Substitutions in a minibinder against a putative acetyltransferase

A phenylalanine ends the chain of the target, a putative acetyltransferase from Gammaproteobacteria, and lay at the site addressed by a 93-residue minibinder. No experiment was performed, so all structures and binding effects described here are model predictions.

Target sequence: MIVDTATKKDLSSIVSLVKQVANCDVLPLLSIQGQTEFTTRVLSDIETTLDTTGFCTLKVVIDKEIVGYGALRNGNYLTHLFISKHCQGKGIGKALLTRLLETSTESEIDLRSSINAANFYEKYGFNRIGEETEFNGIRFVPMRLVRF

Starting binder sequence: SNVGASAEQLEQFVRDLLKEEGVTDKENRRLFIELMLQVRAAMKEAGGLTRQQMFEVSREVGLAFVKKNKLPEKVKKQFRRLPYIVMIRFPLP

The two are predicted to dock like this:
Amino acid sequence: MIVDTATKKDLSSIVSLVKQVANCDVLPLLSIQGQTEFTTRVLSDIETTLDTTGFCTLKVVIDKEIVGYGALRNGNYLTHLFISKHCQGKGIGKALLTRLLETSTESEIDLRSSINAANFYEKYGFNRIGEETEFNGIRFVPMRLVRF
Amino acid sequence: SNVGASAEQLEQFVRDLLKEEGVTDKENRRLFIELMLQVRAAMKEAGGLTRQQMFEVSREVGLAFVKKNKLPEKVKKQFRRLPYIVMIRFPLP
């Protein structure tokens, strides 16, 4: 597997990946309002991670296929982390997350975890900083990694 | 197994990491090796730590180490991210 910088050339492949993962792992857990919010805000933000200063945006490639995508804003906020369903369980999430976090010099890194991913983030040092909550129909767990 | 690697194995891993990361200053290399050995010792003394508790111990030891040794601000950034890398890649006790 190759972990590399994602660029605008990757946009359509990354959107396809995120839709496939979301349809399986994220959207079924959300209300109709949450599904609409996810589609209008989370998917539309993908392009921003590829062409806006301040993002560290990585892809994982296996056999010339993009199987992972993640983005870290300003070194302190993990905005995206998506792994292809057929490649899950192969350590790709660990590799992508750890490579993103290794680029940061910030003492605190925040994210909003999907319901099904919070335990994964805890394995890598994130703590829940609030209970499960909801904004515009999207349920999430606010989490923070504190480094010294 | 779940038994952490020896202090000698940790020191060798840290030396390789410092080379990979381009840390060339001899004093900073010595200090970072010392930091990670202190982190390992604290974890071994505590015993039976969860992953969360291991991260907490590493943070506490690192903060105390930075304060005691009065590390310059530019060195603190290295001492912030590199222990995290060790925590991810190396089997601490």

The binder faced this residue, F148, and the surrounding loops, helices and strand with its helices 3 and 4. Each step applied substitutions to the template, meaning the best design so far, and was compared with it. Substituted residues always belong to the binder.

Step 1 tested V66->I/R89->V. In helix 3, V66 had rested against target F148, and in helix 4, R89 had formed a salt bridge with target E102. Under these substitutions, predicted affinity moved downward, and the variant could not be placed reliably. Valine cannot pair with a carboxylate and isoleucine needs more room than valine, so either change may have contributed.

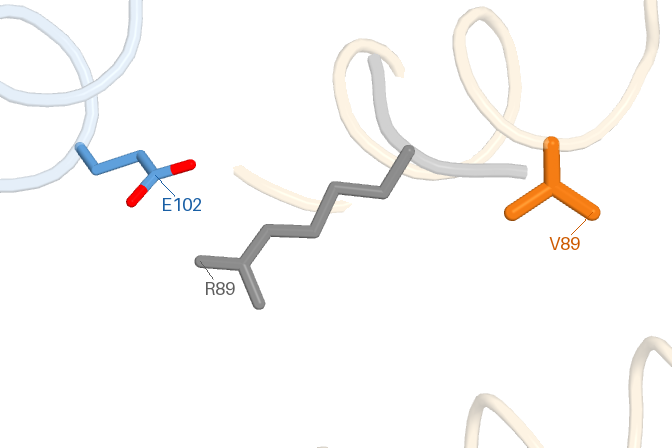
R89->V overlaid on the template pose near target E102, with the old side chain in gray, the new one in orange and target residues in blue. In every panel, a dashed line is a polar contact in that particular model; the discussion ignores those that don't recur across predictions.

Step 2 tested F55->L/R81->F. F55 of helix 3 had covered target Y124 and G125, while R81 of helix 4 had hydrogen-bonded to the backbone of target E102. Modelled target engagement was reduced, and no dependable pose emerged. The variant gave up both a flat ring at position 55 and a side-chain hydrogen-bond donor at 81, either of which could have mattered.

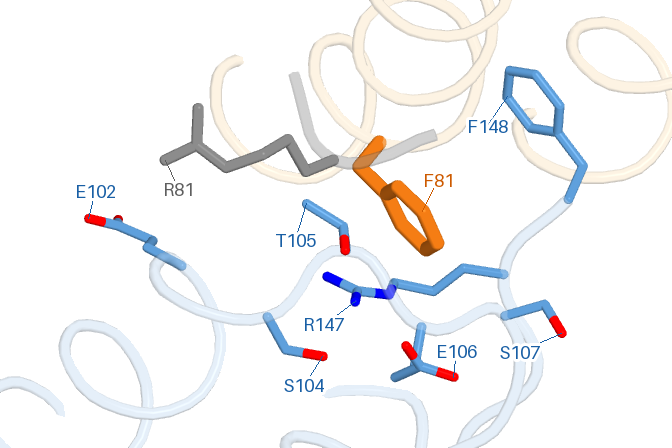
R81->F overlaid on the template pose, with target E102, S104 to S107, R147 and F148.

Step 3 tested R80->Y/R89->K. R80, in helix 4, had hydrogen-bonded to the backbone of target T105 and F148 and lain along E106, S107, R147 and F148; R89 had paired with E102. Predicted binding dropped, with the pose left uncertain. A rigid tyrosine seems unlikely to reproduce arginine's reach between separate backbone segments, although the shorter lysine at 89 may share the responsibility.

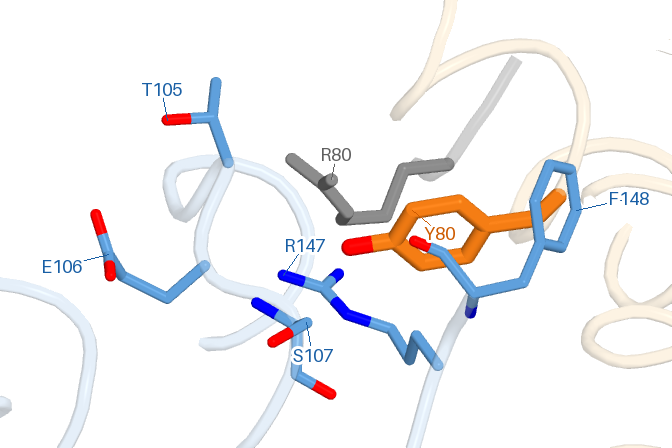
R80->Y overlaid on the template pose, with target T105, E106, S107, R147 and F148.

Step 4 tested F79->Y/R80->K. F79 of helix 4 had touched target F148, next to the backbone hydrogen bonds of R80. The variant was predicted to be affinity-lowering and had no trustworthy placement. Lysine keeps the charge but lacks the broad, multiply donating guanidinium group, which suggests that charge alone may not suffice at 80. The added hydroxyl at 79 was not tested separately.

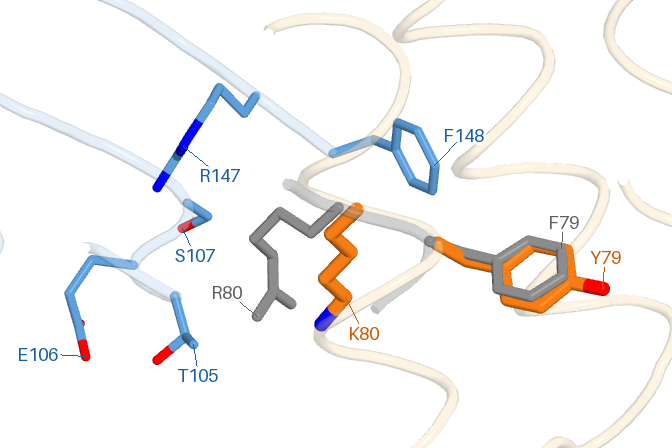
F79->Y/R80->K overlaid on the template pose, with target T105, E106, S107, R147 and F148.

Step 5 tested Q52->R/R81->N. Q52, in helix 3, had hydrogen-bonded to the backbone of target E122 and F126, and R81 to that of E102. Computed affinity moved downward, and the binding geometry was again unresolved. Both substitutions changed the length of a side chain that met the target backbone, plausibly putting its polar end out of position.

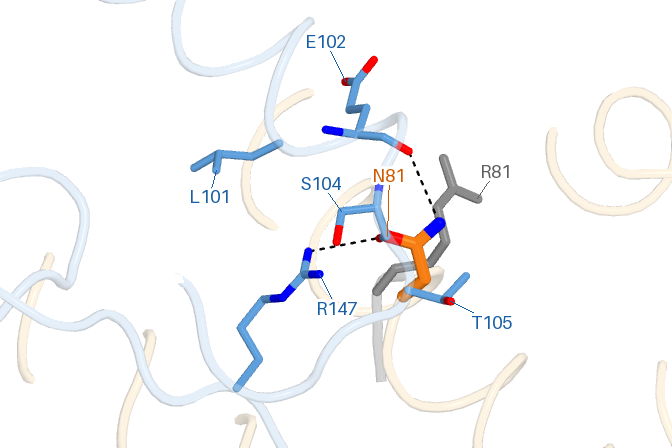
R81->N with target L101, E102, S104, T105 and R147.

Step 6 tested G62->A/P83->H. G62 of helix 3 had only grazed target F148, whereas P83 of helix 4 had packed against it. Predicted engagement improved greatly, and the variant became the template. A62 and H83 both contacted F148, as did binder K76. Binder R51 also gained a hydrogen bond to the backbone of target K123, and R81 reached T103. Replacing a glycine and a proline probably steadied both helices while enclosing the target ring more closely, but the gain cannot be divided between the two substitutions.

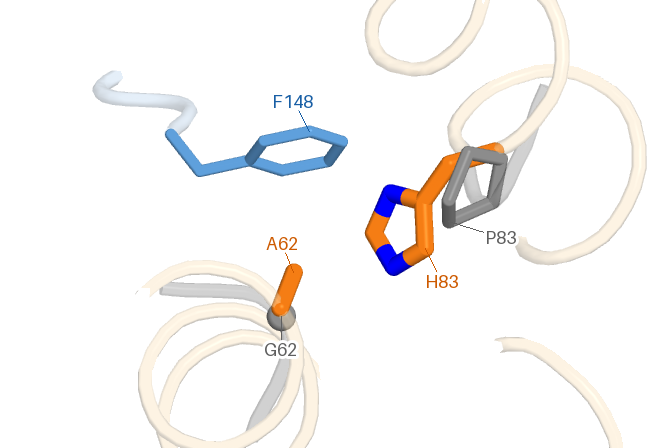
G62->A/P83->H around target F148.

Step 7 tested F55->L/H83->W. F55 had lain over target Y124 and G125, and H83 against F148. Modelled binding dropped sharply. L55 kept G125 but lost Y124, while W83 touched R147 as well as F148. Leucine probably covered the flat patch less well than a ring, and tryptophan may have been too bulky despite its extra contact.

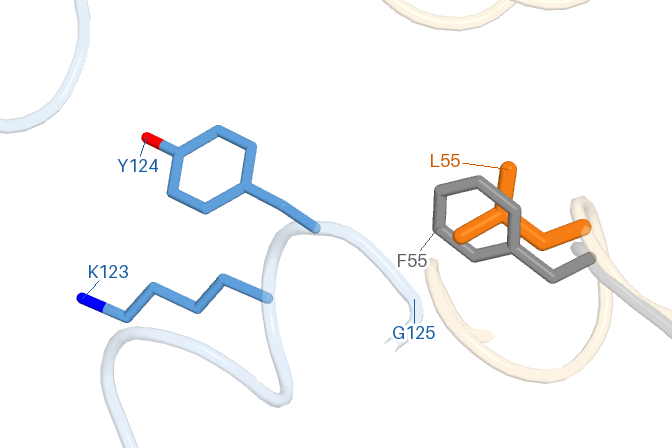
F55->L with target K123, Y124 and G125.

Step 8 tested K77->V/Y84->V, both in helix 4. K77 had touched target T105. Y84 had packed against target L101, L145 and R147 and hydrogen-bonded to the backbone of Y124. The variant was predicted to be strongly affinity-lowering. V77 still met T105, but V84 retained only L101. Binder I88 picked up target K94, binder E21 came near the like-charged E102, R81 lost packing on E102 and T103, and the R89 salt bridge disappeared. The likeliest cause was that valine could neither fill the tyrosine's space nor replace its hydroxyl, letting the interface shift.

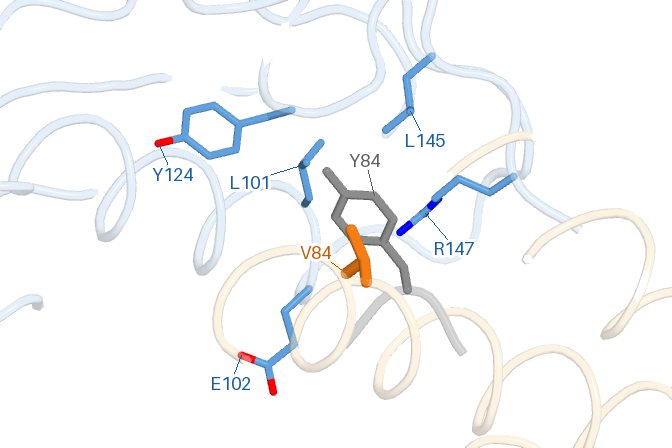
Y84->V with target L101, E102, Y124, L145 and R147.

Step 9 tested Q52->Y/K77->R. In this template, Q52 had hydrogen-bonded to target N127 and the F126 backbone, and K77 had touched T105. Predicted affinity moved downward. R77 added a hydrogen bond to T105 and a salt bridge with E106, while Y52 merely leaned on N127. The loss of the glutamine's hydrogen bonds may have outweighed the new polar contacts.

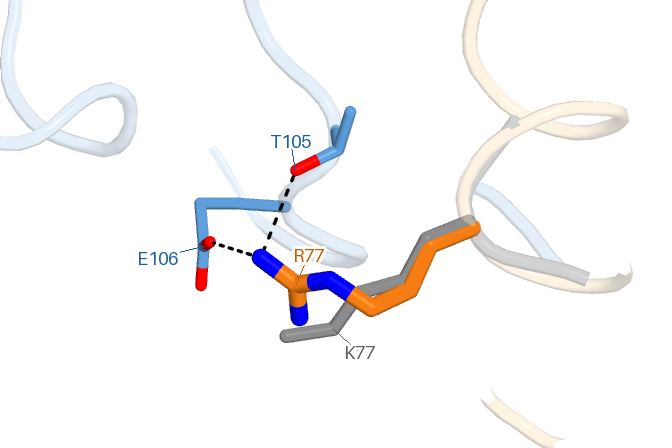
K77->R with target T105 and E106.

Step 10 tested L63->K/P91->F. L63 of helix 3 had contacted target F148, while P91 of helix 4 had no persistent partner on the target. Computed engagement improved, and both substitutions were carried into the template. K63 still touched F148, and F91 made no steady contact. Binder R59 gained a hydrogen bond to the backbone of target V146 and K77 a salt bridge with E106, while Y84 lost R147. Lysine can lay its hydrocarbon stem on a ring and might favor the nearby terminal carboxylate, and removing a proline might regularize helix 4. The contacts did not distinguish these explanations.

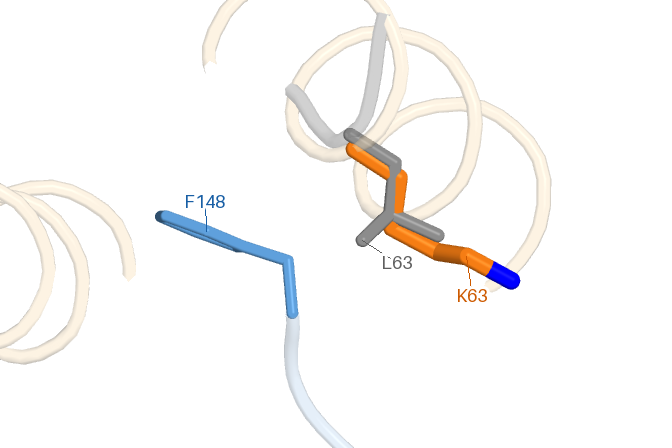
L63->K beside target F148.

Step 11 tested V66->S/I85->N. V66 had packed against target F148, and I85 of helix 4 against E102. Predicted binding dropped steeply. S66 stayed on F148 and N85 hydrogen-bonded to E102, but binder K76 left F148 and the salt bridges of K77 and R89 were lost. Y84 regained R147. A new hydrogen bond apparently did not compensate for replacing two nonpolar side chains with polar ones.

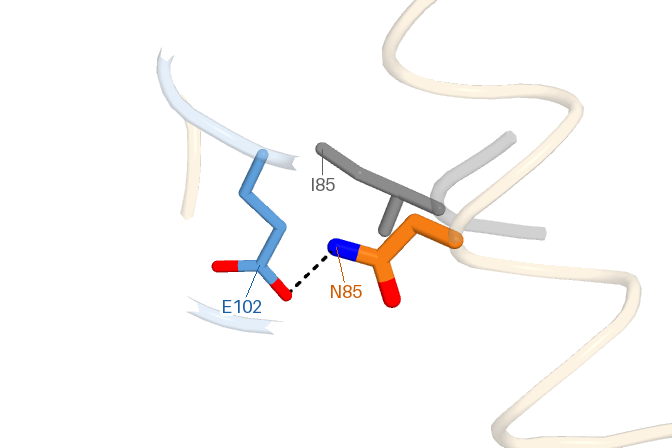
I85->N beside target E102.

Step 12 tested A62->I/F79->I, at two positions that had bordered target F148. The variant was predicted to be strongly affinity-lowering. Both isoleucines touched F148, but H83 no longer did, and K77 lost its pairing with E106. A branched side chain at 62, where alanine had fitted, may have crowded the ring, although a contribution from I79 could not be excluded.

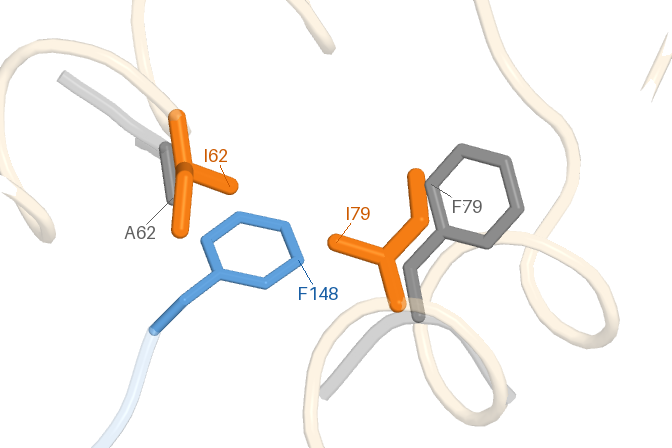
A62->I/F79->I around target F148.

Step 13 tested R81->N/P93->A. R81 had hydrogen-bonded to the backbone of target E102 and stretched along E102 to T105. P93, the binder's final loop residue, had only brushed target K94. Modelled affinity moved far downward. N81 hydrogen-bonded to the backbone of E102 and S104 but lost the packing, and the K77 salt bridge was absent. Since A93 remained just as marginal, the result more likely reflected the loss of arginine's long contact surface.

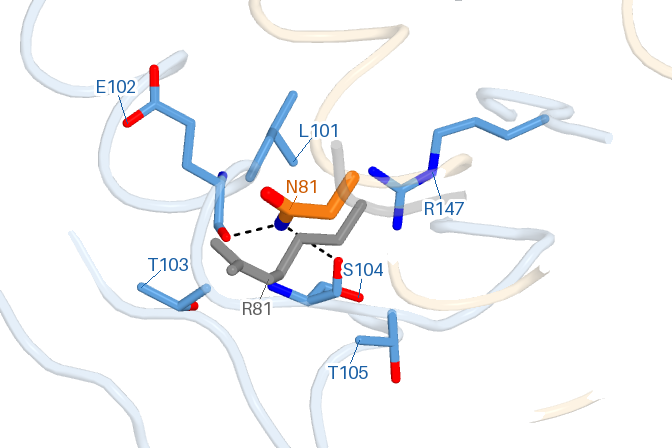
R81->N with target L101 to T105 and R147.

Step 14 tested R51->E/K76->Y. R51 of helix 3 had packed on target K123 and hydrogen-bonded to its backbone, and K76 of helix 4 had touched F148. Predicted engagement was reduced. E51 kept the packing without the hydrogen bond, while Y76 kept its contact and added a bond to the F148 backbone. Binder L92 reached target Y124, and K77 lost its salt bridge. Glutamate cannot donate to a backbone carbonyl, which may have offset any benefit of the tyrosine.

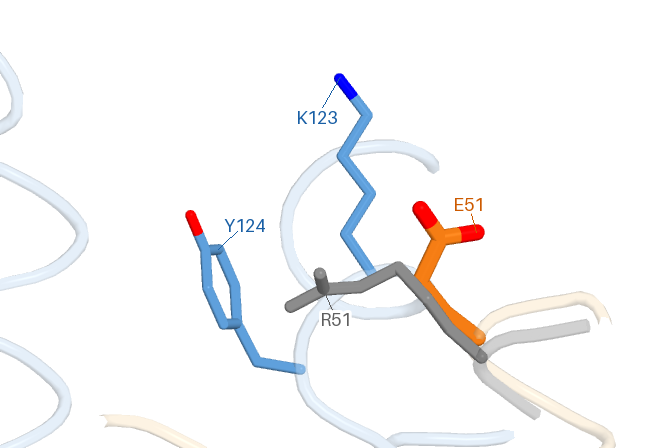
R51->E with target K123 and Y124.

Step 15 tested F55->N/R89->E. F55 had covered target Y124 and G125, and R89 had paired with E102. Computed binding dropped heavily. N55 hardly reached G125, and E89 placed a negative charge close to E102. R81 also withdrew from S104 and T105, and K77 lost its pairing with E106. Lost aromatic packing and charge repulsion probably both played a part.

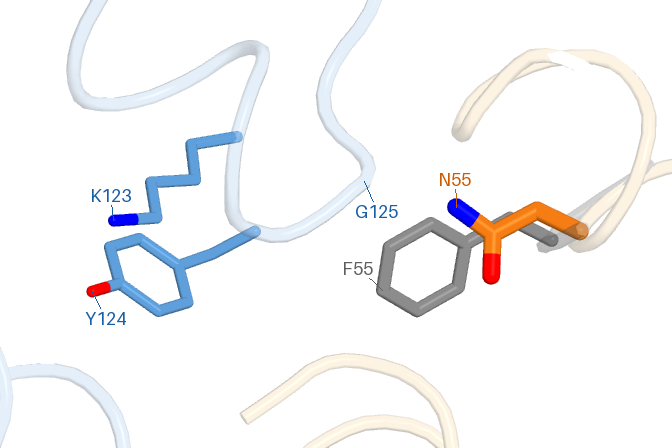
F55->N with target K123, Y124 and G125.

Step 16 tested K77->P/F79->Q. K77 had touched target T105 and paired with E106, and F79 had rested on F148. The variant was predicted to be roughly affinity-preserving, and the template was kept. P77 retained T105 without the salt bridge, Q79 only skimmed F148, and K76 lost that contact. Neither the salt bridge nor the ring at 79 therefore appeared essential, which pointed toward the partner substitutions as the main liabilities in steps 4, 8, 9 and 12.

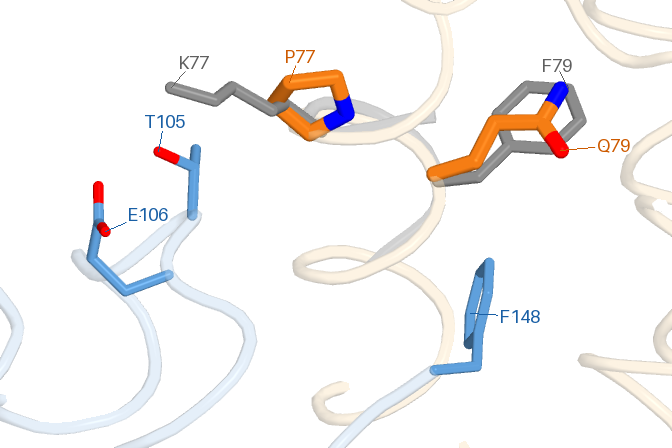
K77->P/F79->Q with target T105, E106 and F148.

Step 17 tested H83->L/I85->R. H83 had packed against target F148, and I85 against E102. Predicted affinity moved far downward. L83 still touched F148 and R85 formed a salt bridge with E102, but R89 lost its own bridge to that residue, R81 lost T103, and K77 lost its pairing with E106. The new arginine may simply have displaced R89 while giving up the isoleucine's packing, and leucine may have fitted F148 less well than histidine.

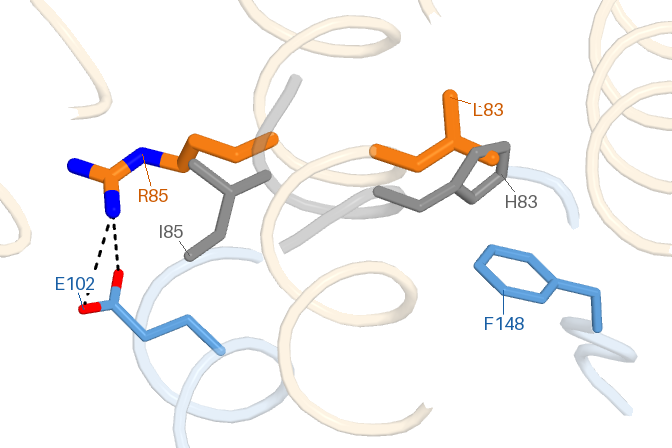
H83->L/I85->R with target E102 and F148.

The best design was the template from step 10, carrying G62->A/L63->K/P83->H/P91->F. It was predicted to bind far better than the starting design, with a confidently modelled interface.

Final binder sequence: SNVGASAEQLEQFVRDLLKEEGVTDKENRRLFIELMLQVRAAMKEAGGLTRQQMFEVSREVAKAFVKKNKLPEKVKKQFRRLHYIVMIRFFLP

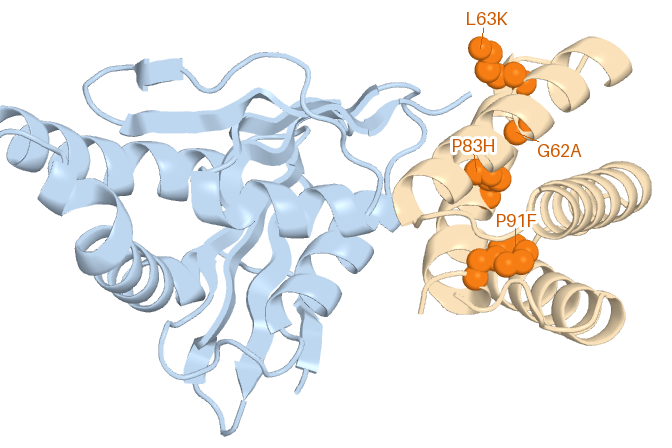
The final complex, with the target in pale blue, the binder in pale orange and side chains that differ from the start as orange spheres.

Because substitutions were made in pairs, the preferences at single positions remain inferences. The predictions favored a close enclosure of target F148 by binder R59, A62, K63, V66, K76, R80 and H83, with a small side chain at 62, valine at 66 and histidine at 83. They favored aromatic residues at 55, over target Y124 and G125, and at 84, where tyrosine joined packing on L101 and L145 with a backbone hydrogen bond. They also favored donors that reached the target backbone, namely arginine at 51, 59, 80 and 81 and glutamine at 52, while target E102 was best served by isoleucine at 85 and arginine at 89. Positions 77 and 79 appeared more tolerant. The predictions disfavored extra bulk at 62 or 83, smaller side chains at 55, 81 or 84, an acid near E102, and new polar contacts gained at the cost of existing packing.